# Reshaping a minibinder against the regulator YhcF

The starting design is a 65-residue minibinder that rests two helices against a mostly helical surface of YhcF, a GntR-family DNA-binding transcriptional regulator from Micrococcaceae. Nothing here has been measured: every structure and every outcome is a computed prediction.

Target sequence: MKSPIPSWLSTSSLQEYAGPPVVQITSAVVDAINRADAASGDRLPPVRKLAEHLGVAVNTVAKAYKRLEDWELVEGRGRGGTVVSTDAFRLRDDVRRMAASLVRAANRAGIRVEELHSMVDAAHERQRDVASSTANGLESNTRSPKMRE

Starting design: MSKKELRKLLEERAEVIGEVLDKLERYYMKKAVETGSDEDLDALVGMKLLNHDVKSFLQGIIDDV

This is the structural model for those sequences.
Amino acid sequence: MKSPIPSWLSTSSLQEYAGPPVVQITSAVVDAINRADAASGDRLPPVRKLAEHLGVAVNTVAKAYKRLEDWELVEGRGRGGTVVSTDAFRLRDDVRRMAASLVRAANRAGIRVEELHSMVDAAHERQRDVASSTANGLESNTRSPKMRE
Amino acid sequence: MSKKELRKLLEERAEVIGEVLDKLERYYMKKAVETGSDEDLDALVGMKLLNHDVKSFLQGIIDDV
Repeated sequence: MKSPIPSWLSTSSLQEYAGPPVVQITSAVVDAINRADAASGDRLPPVRKLAEHLGVAVNTVAKAYKRLEDWELVEGRGRGGTVVSTDAFRLRDDVRRMAASLVRAANRAGIRVEELHSMVDAAHERQRDVASSTANGLESNTRSPKMRE
Repeated sequence: MSKKELRKLLEERAEVIGEVLDKLERYYMKKAVETGSDEDLDALVGMKLLNHDVKSFLQGIIDDV
């Protein structure tokens, strides 16, 4: 069995989209990413293989992939082809959701937001602190990053 | 208002917003097809991302109630 053209890039799936193949391919990839049918790190078919499968010009597929890359939805890996991006946008969204969950947990535990900020600052400092000479200074003055209000 | 009532209100409003987002995405799809331009294709990609992000945000709010 060949490493595949994903079902969401099949000829039948692309026919659900209006317009020329460049619009169809671009739309299908964006929608697959949004639906999580294409996950971070997943490989897109090589440009030439997809073009052959769809019966379209190689440049048409390349143009669609270039557009997706400009939006940081996919990234090139040289010989490794094109993969769905671990894009900062996607990672930032995951971090935002994790932060919301942390706030909810803190509220349930009776932890005030100021105390939560201190916990995050301390954890951050622990990750960075390989020399003990700076720990006391950071601990004593990190409470108000908004002092310049 | 109970949490159940608040969740239901939010679900109803999110549905209306989602319908508007879907109409906007269809509008940008038609533009990209009609013009064939790189600019309109970029706008379509941006609108698809915005549609998804807004719906995800609203669902997160609903889930937190």

Along the binder's second helix, Asp38 and Asp42 pair with target Arg67, while Leu41, Val45 and Leu49 cover a patch that includes target Val23, Val30 and Trp71. Farther along, binder Lys48 and His52 meet target Asp31 and Asn34. On the first helix, binder Val33 touches a target loop at Ala18 and Gly19.

Each trial makes one or more substitutions in the incumbent, the best design so far.

## Trial 1: D42W

Binder Asp42 forms a salt bridge with target Arg67 and a hydrogen bond to target Trp71. In the prediction, the D42W variant looks like a worse binder than the incumbent.

The new tryptophan packs against Trp71, but both polar interactions disappear and the binder shifts. Aromatic contact seems a poor trade for a carboxylate that serves two partners.

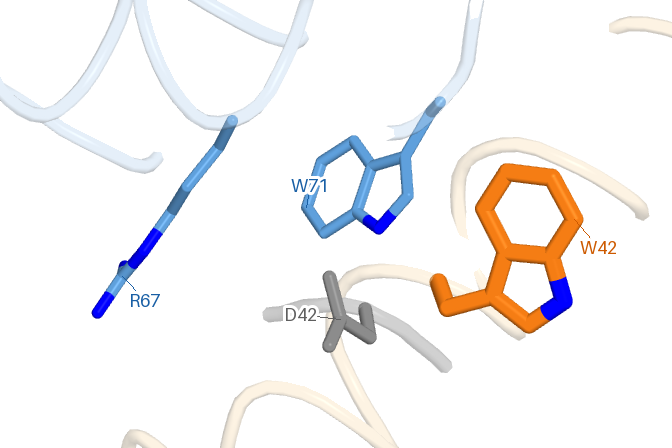
D42W beside target Arg67 and Trp71, with the old side chain in gray, the new one in orange and target residues in blue. Only one of the repeated predictions is pictured each time, with dashes for its possible hydrogen bonds; the text goes by what most predictions agree on, which may be fewer bonds.

## Trial 2: A32E and G46I

Binder Ala32, on the first helix, grazes target Val23, and binder Gly46, on the second, grazes target Trp71. Judged against the incumbent, A32E with G46I is predicted to diminish binding greatly.

The variant cannot be placed reliably on the target. Larger side chains may crowd these spots, but neither substitution can be blamed individually.

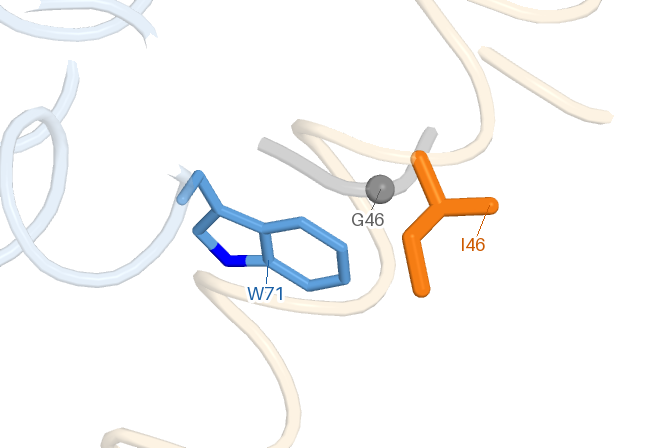
G46I shown with target Trp71.

## Trial 3: K48E

Binder Lys48 lies against target Ser27 and Val30, forms a salt bridge with Asp31, and hydrogen-bonds through its backbone to Asn34. In the K48E variant, predicted recognition of the target is far poorer.

The binder moves, and of those partners Glu48 retains only Ser27. The likely cause is charge reversal, which puts an acid where the target's Asp31 had a positive partner.

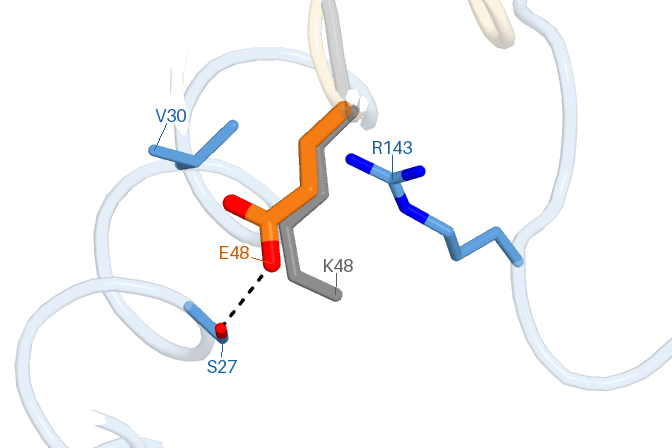
K48E with target Ser27, Val30 and Arg143, the old binder overlaid on the new pose.

## Trial 4: M29Y and V33A

On the first helix, binder Met29 only brushes target Tyr17, Ala18, Val23 and Ser27, while binder Val33 rests on target Ala18 and Gly19. With M29Y and V33A, the design is expected to bind better, and it becomes the incumbent.

Tyr29 packs against Tyr17, Ala18 and Val23 and hydrogen-bonds to the Ala18 backbone, whereas Ala33 makes only faint contact with the loop. Tyrosine plausibly suits this site because it offers both a broad ring and a hydroxyl. Alanine may make room for it, though the two contributions cannot be separated.

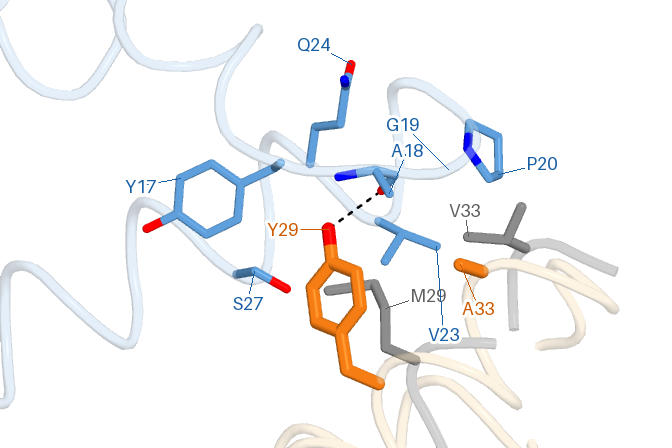
M29Y and V33A near target Tyr17, Ala18, Gly19 and Val23.

## Trial 5: L44E

Binder Leu44, on the second helix, lightly touches target Val23 and Ser27. As modelled, the L44E variant looks like a much worse binder than the incumbent.

Glu44 gains a hydrogen bond to Ser27, while binder Lys48 loses its backbone bond to target Asn34. That exchange hardly explains so large a drop; the cost of stripping water from a carboxylate may contribute.

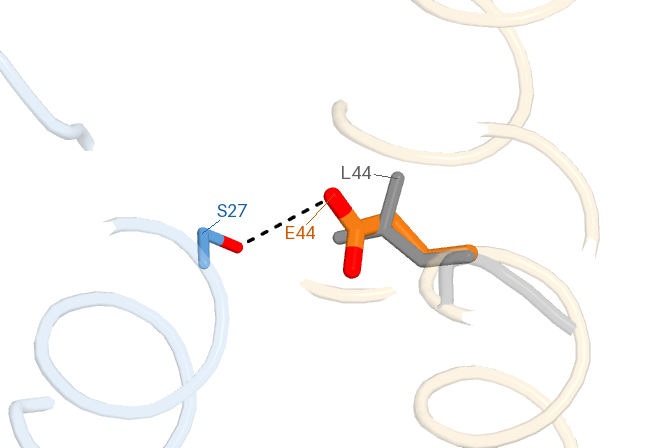
L44E with target Ser27, the old binder overlaid on the new pose.

## Trial 6: F57Y

Binder Phe57 sits late in the second helix and has no consistent contact with the target. Relative to the incumbent, F57Y brings essentially no change in predicted binding.

Tyr57 finds no steady partner either, so its added hydroxyl presumably has little to act on. Phenylalanine stays.

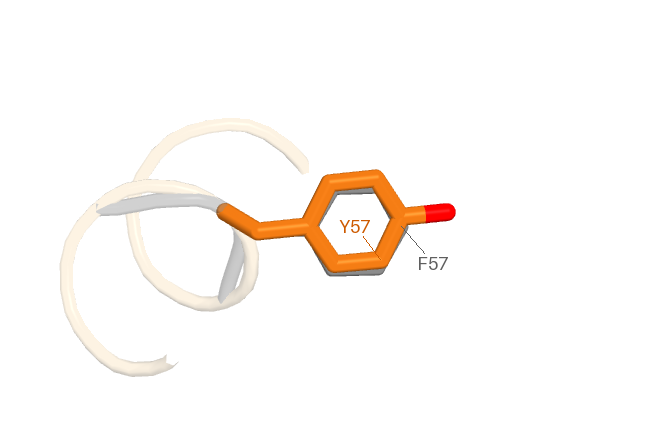
F57Y, with the old binder overlaid on the new pose and no target residue near enough to draw.

## Trial 7: G46E and K48Y

Binder Gly46 skims target Trp71, and binder Lys48 holds the salt bridge to target Asp31. With G46E and K48Y, computed recognition of the target is far poorer.

Glu46 packs against Trp71 and pairs with target Arg104. Tyr48 contacts target Ser27 and Val30 but not Asp31, and the binder shifts, taking its Tyr29 off target Tyr17 and Val23. Loss of the lysine is a plausible cause, consistent with trial 3, although G46E may share responsibility.

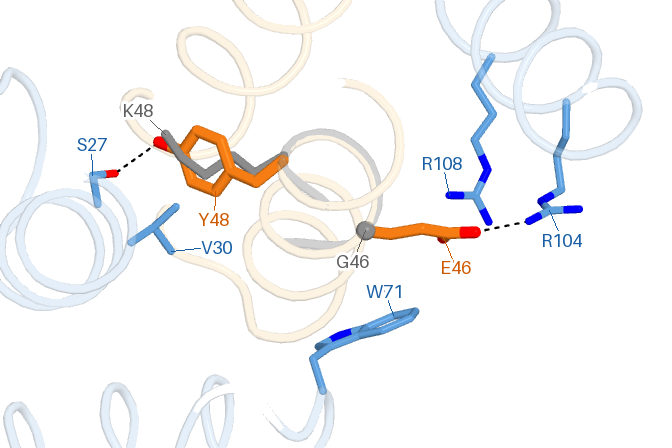
G46E and K48Y with target Ser27, Val30, Trp71 and Arg104, the old binder overlaid on the new pose.

## Trial 8: L49K and H52Y

Binder Leu49 leans on target Trp71 and Leu73, and binder His52 on target Asn34. With L49K and H52Y, predicted binding is on par with the incumbent, so neither is kept.

Lys49 retains only Leu73, while Tyr52 keeps Asn34, reaches target Arg90 and hydrogen-bonds to target Asp93. Other contacts come and go, with binder Val45 leaving target Val30. The gains and losses may simply cancel.

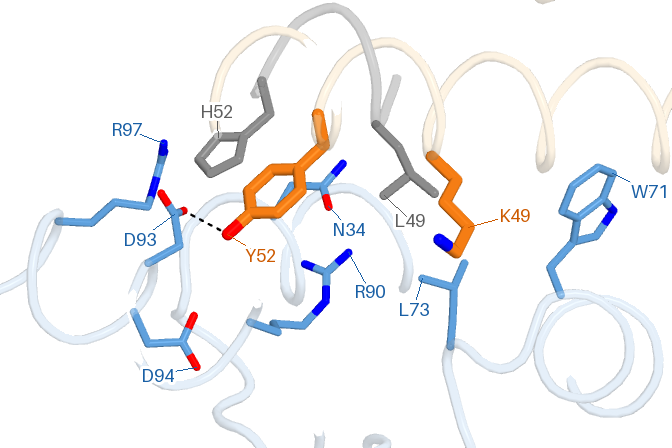
L49K and H52Y among target Asn34, Trp71, Leu73, Arg90 and Asp93.

## Trial 9: E25P and K48E

Binder Glu25, on the first helix, lies near the like-charged target Asp31, the partner of binder Lys48. Compared with the incumbent, E25P with K48E sharply diminishes predicted binding.

No dependable bound arrangement emerges. Removing Glu25 might ease repulsion, but proline tends to disrupt helices, and K48E alone is already strongly unfavorable in trial 3.

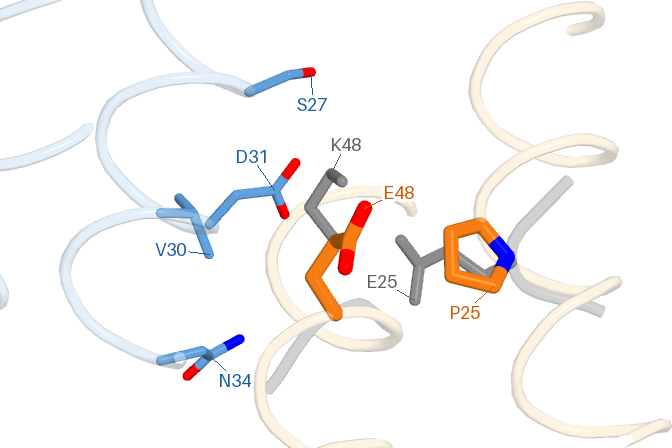
E25P and K48E with target Ser27, Val30, Asp31 and Asn34, the variant overlaid on the earlier design's pose.

## Trial 10: L41E

Binder Leu41 nestles against target Val23, Thr26 and Arg67. By computation, the L41E variant looks like a worse binder than the incumbent.

Glu41 forms salt bridges with target Lys63 and Arg67, yet it loses Thr26 and the binder shifts. This partly nonpolar site probably suits leucine better: new ion pairs do not always repay the cost of taking a charge out of water.

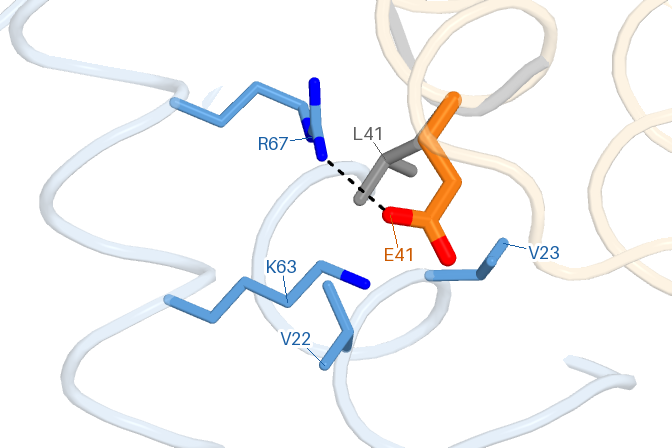
L41E with target Val22, Val23, Lys63 and Arg67, the old binder overlaid on the new pose.

## Trial 11: V45R

Binder Val45 sits mid-interface against target Val30 and Trp71. V45R is predicted to weaken binding severely relative to the incumbent.

Arg45 contacts Trp71 and hydrogen-bonds to its backbone but gives up Val30. The binder moves, and its residues 38, 41 and 49 also lose contacts. A long, charged side chain appears ill suited to this hydrophobic patch.

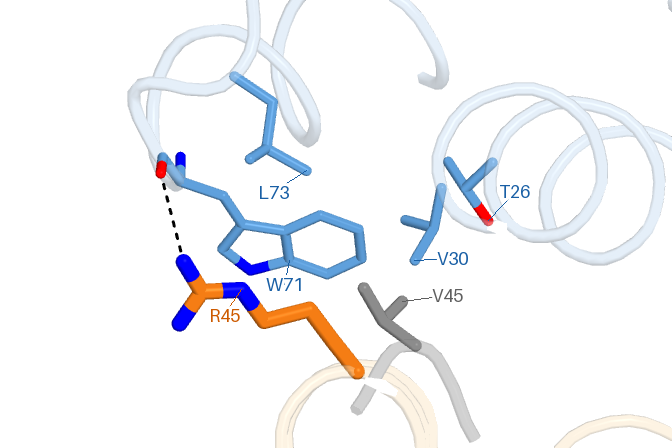
V45R among target Thr26, Val30, Trp71 and Leu73.

## Trial 12: H52F

Binder His52 meets target Asn34 at one end of the interface. In the H52F variant, modelled recognition of the target is intact but no better, and histidine stays.

Phe52 still rests on Asn34, although the binder shifts and loses the salt bridge from its Asp38 to target Arg67 and the backbone bond from its Lys48. Together with trial 8, this suggests that position 52 accepts various aromatic rings.

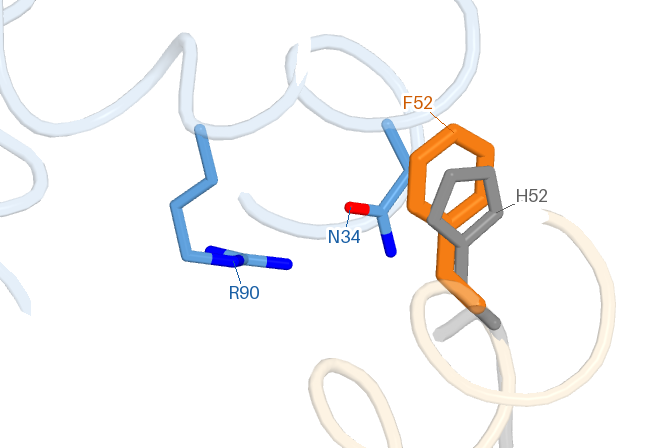
H52F beside target Asn34 and Arg90.

## Trial 13: D42S and L44F

Binder Asp42 links target Arg67 and Trp71, while binder Leu44 just reaches target Val23 and Ser27. With D42S and L44F, the design is expected to be a far poorer binder than the incumbent.

Ser42 hydrogen-bonds to Trp71 but cannot form the salt bridge, and Phe44 presses against Ser27. Binder Tyr29, Val45 and Lys48 all lose contacts. The missing charge, the added bulk or both could be responsible.

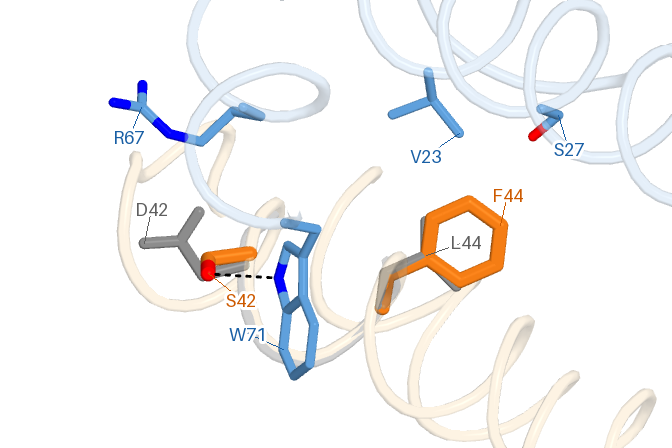
D42S and L44F with target Val23, Ser27, Arg67 and Trp71, the old binder overlaid on the new pose.

## Trial 14: L41K and D42L

Binder Leu41 and Asp42 both engage target Arg67, one by packing and the other by charge. The variant carrying L41K and D42L is predicted to be a much worse binder than the incumbent.

Its placement is too uncertain for contacts to be read. Lysine may repel Arg67 just as leucine removes that residue's acidic partner, but the trial isolates neither effect.

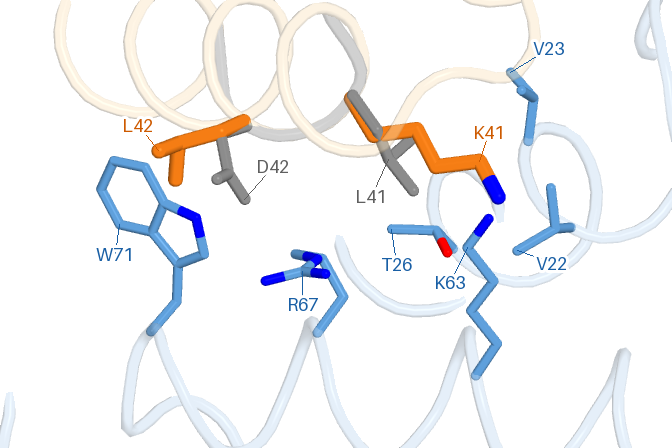
L41K and D42L with target Val23, Thr26, Lys63, Arg67 and Trp71, the variant overlaid on the earlier design's pose.

## Trial 15: D38E

Binder Asp38, early in the second helix, forms salt bridges with target Lys63 and Arg67. Judged against the incumbent, D38E leaves predicted binding about the same and is not adopted.

The binder shifts, and Glu38 only grazes Arg67. The original salt bridges therefore seem to contribute little, perhaps because water competes for them at the edge of the interface.

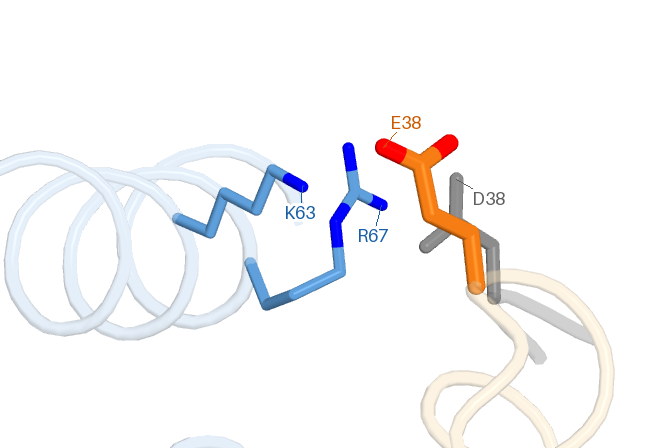
D38E beside target Lys63 and Arg67.

## Trial 16: V45I

Binder Val45 contacts target Val30 and Trp71, and isoleucine extends it by one carbon. In the V45I variant, predicted recognition of the target is better, making it the new incumbent.

Ile45 keeps both partners and adds target Thr26 and Arg67, while binder Leu41 relinquishes Thr26. Binder Ala32 now packs against target Val23, and the backbone of binder Gly36 hydrogen-bonds to target Lys63. Isoleucine probably fills spare room while preserving valine's branching at the beta carbon.

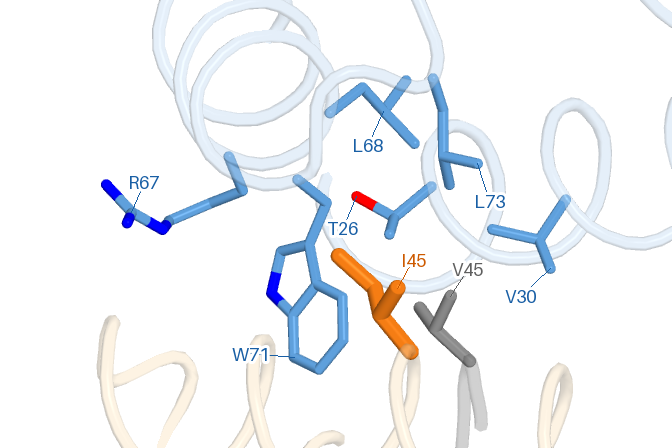
V45I among target Thr26, Val30, Arg67 and Trp71.

## Trial 17: I45L

Binder Ile45 spans target Thr26, Val30, Arg67 and Trp71; leucine has the same atoms but branches one carbon farther out. With I45L, the design is expected to bind far more poorly than the incumbent.

Leu45 keeps only Thr26 and Trp71, the binder shifts, and its Gly36 loses the bond to target Lys63. Since size and hydrophobicity barely change, shape is the likely explanation.

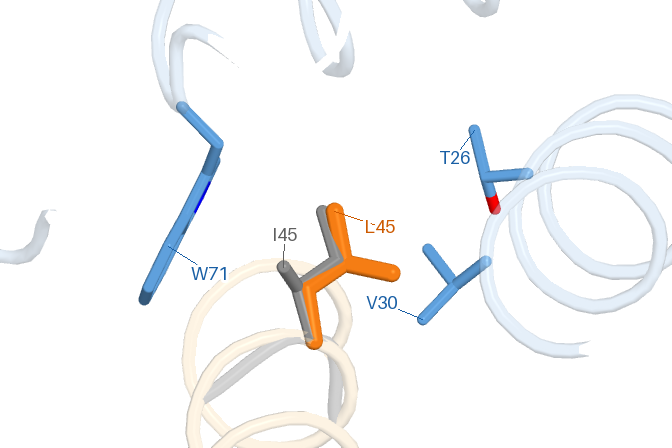
I45L with target Thr26, Val30 and Trp71, the old binder overlaid on the new pose.

## The final design and what the target favors

The best design comes from trial 16 and carries M29Y, V33A and V45I. It is predicted to bind far better than the starting design, and its interface is modelled with confidence.

Final design: MSKKELRKLLEERAEVIGEVLDKLERYYYKKAAETGSDEDLDALIGMKLLNHDVKSFLQGIIDDV

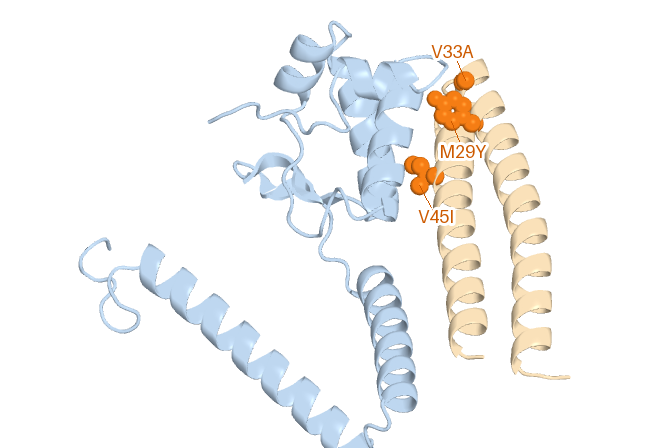
The final complex, with the target in pale blue, the binder in pale orange and the side chains that differ from the start as orange spheres.

The predictions favor a hydrophobic center on the binder's second helix. Leucine at position 41 covers target Val23 and Arg67, and beta-branched isoleucine at 45 fits between target Thr26, Val30, Arg67 and Trp71. Complementary charges flank this center, with binder Asp42 facing target Arg67 and Trp71, and binder Lys48 facing target Asp31. On the first helix, tyrosine at 29 together with alanine at 33 is favored beside the target loop around Ala18.

There appears to be more freedom at binder positions 38, 52 and 57, where similar side chains change little, and lysine at 49 is tolerated alongside Tyr52. The predictions argue against charge at 41, 44 or 45, leucine at 45, replacing Asp42 or Lys48, and the pairing of A32E with G46I. Above all, they favor preserving the close nonpolar fit and its flanking charges over adding salt bridges or hydrogen bonds at their expense.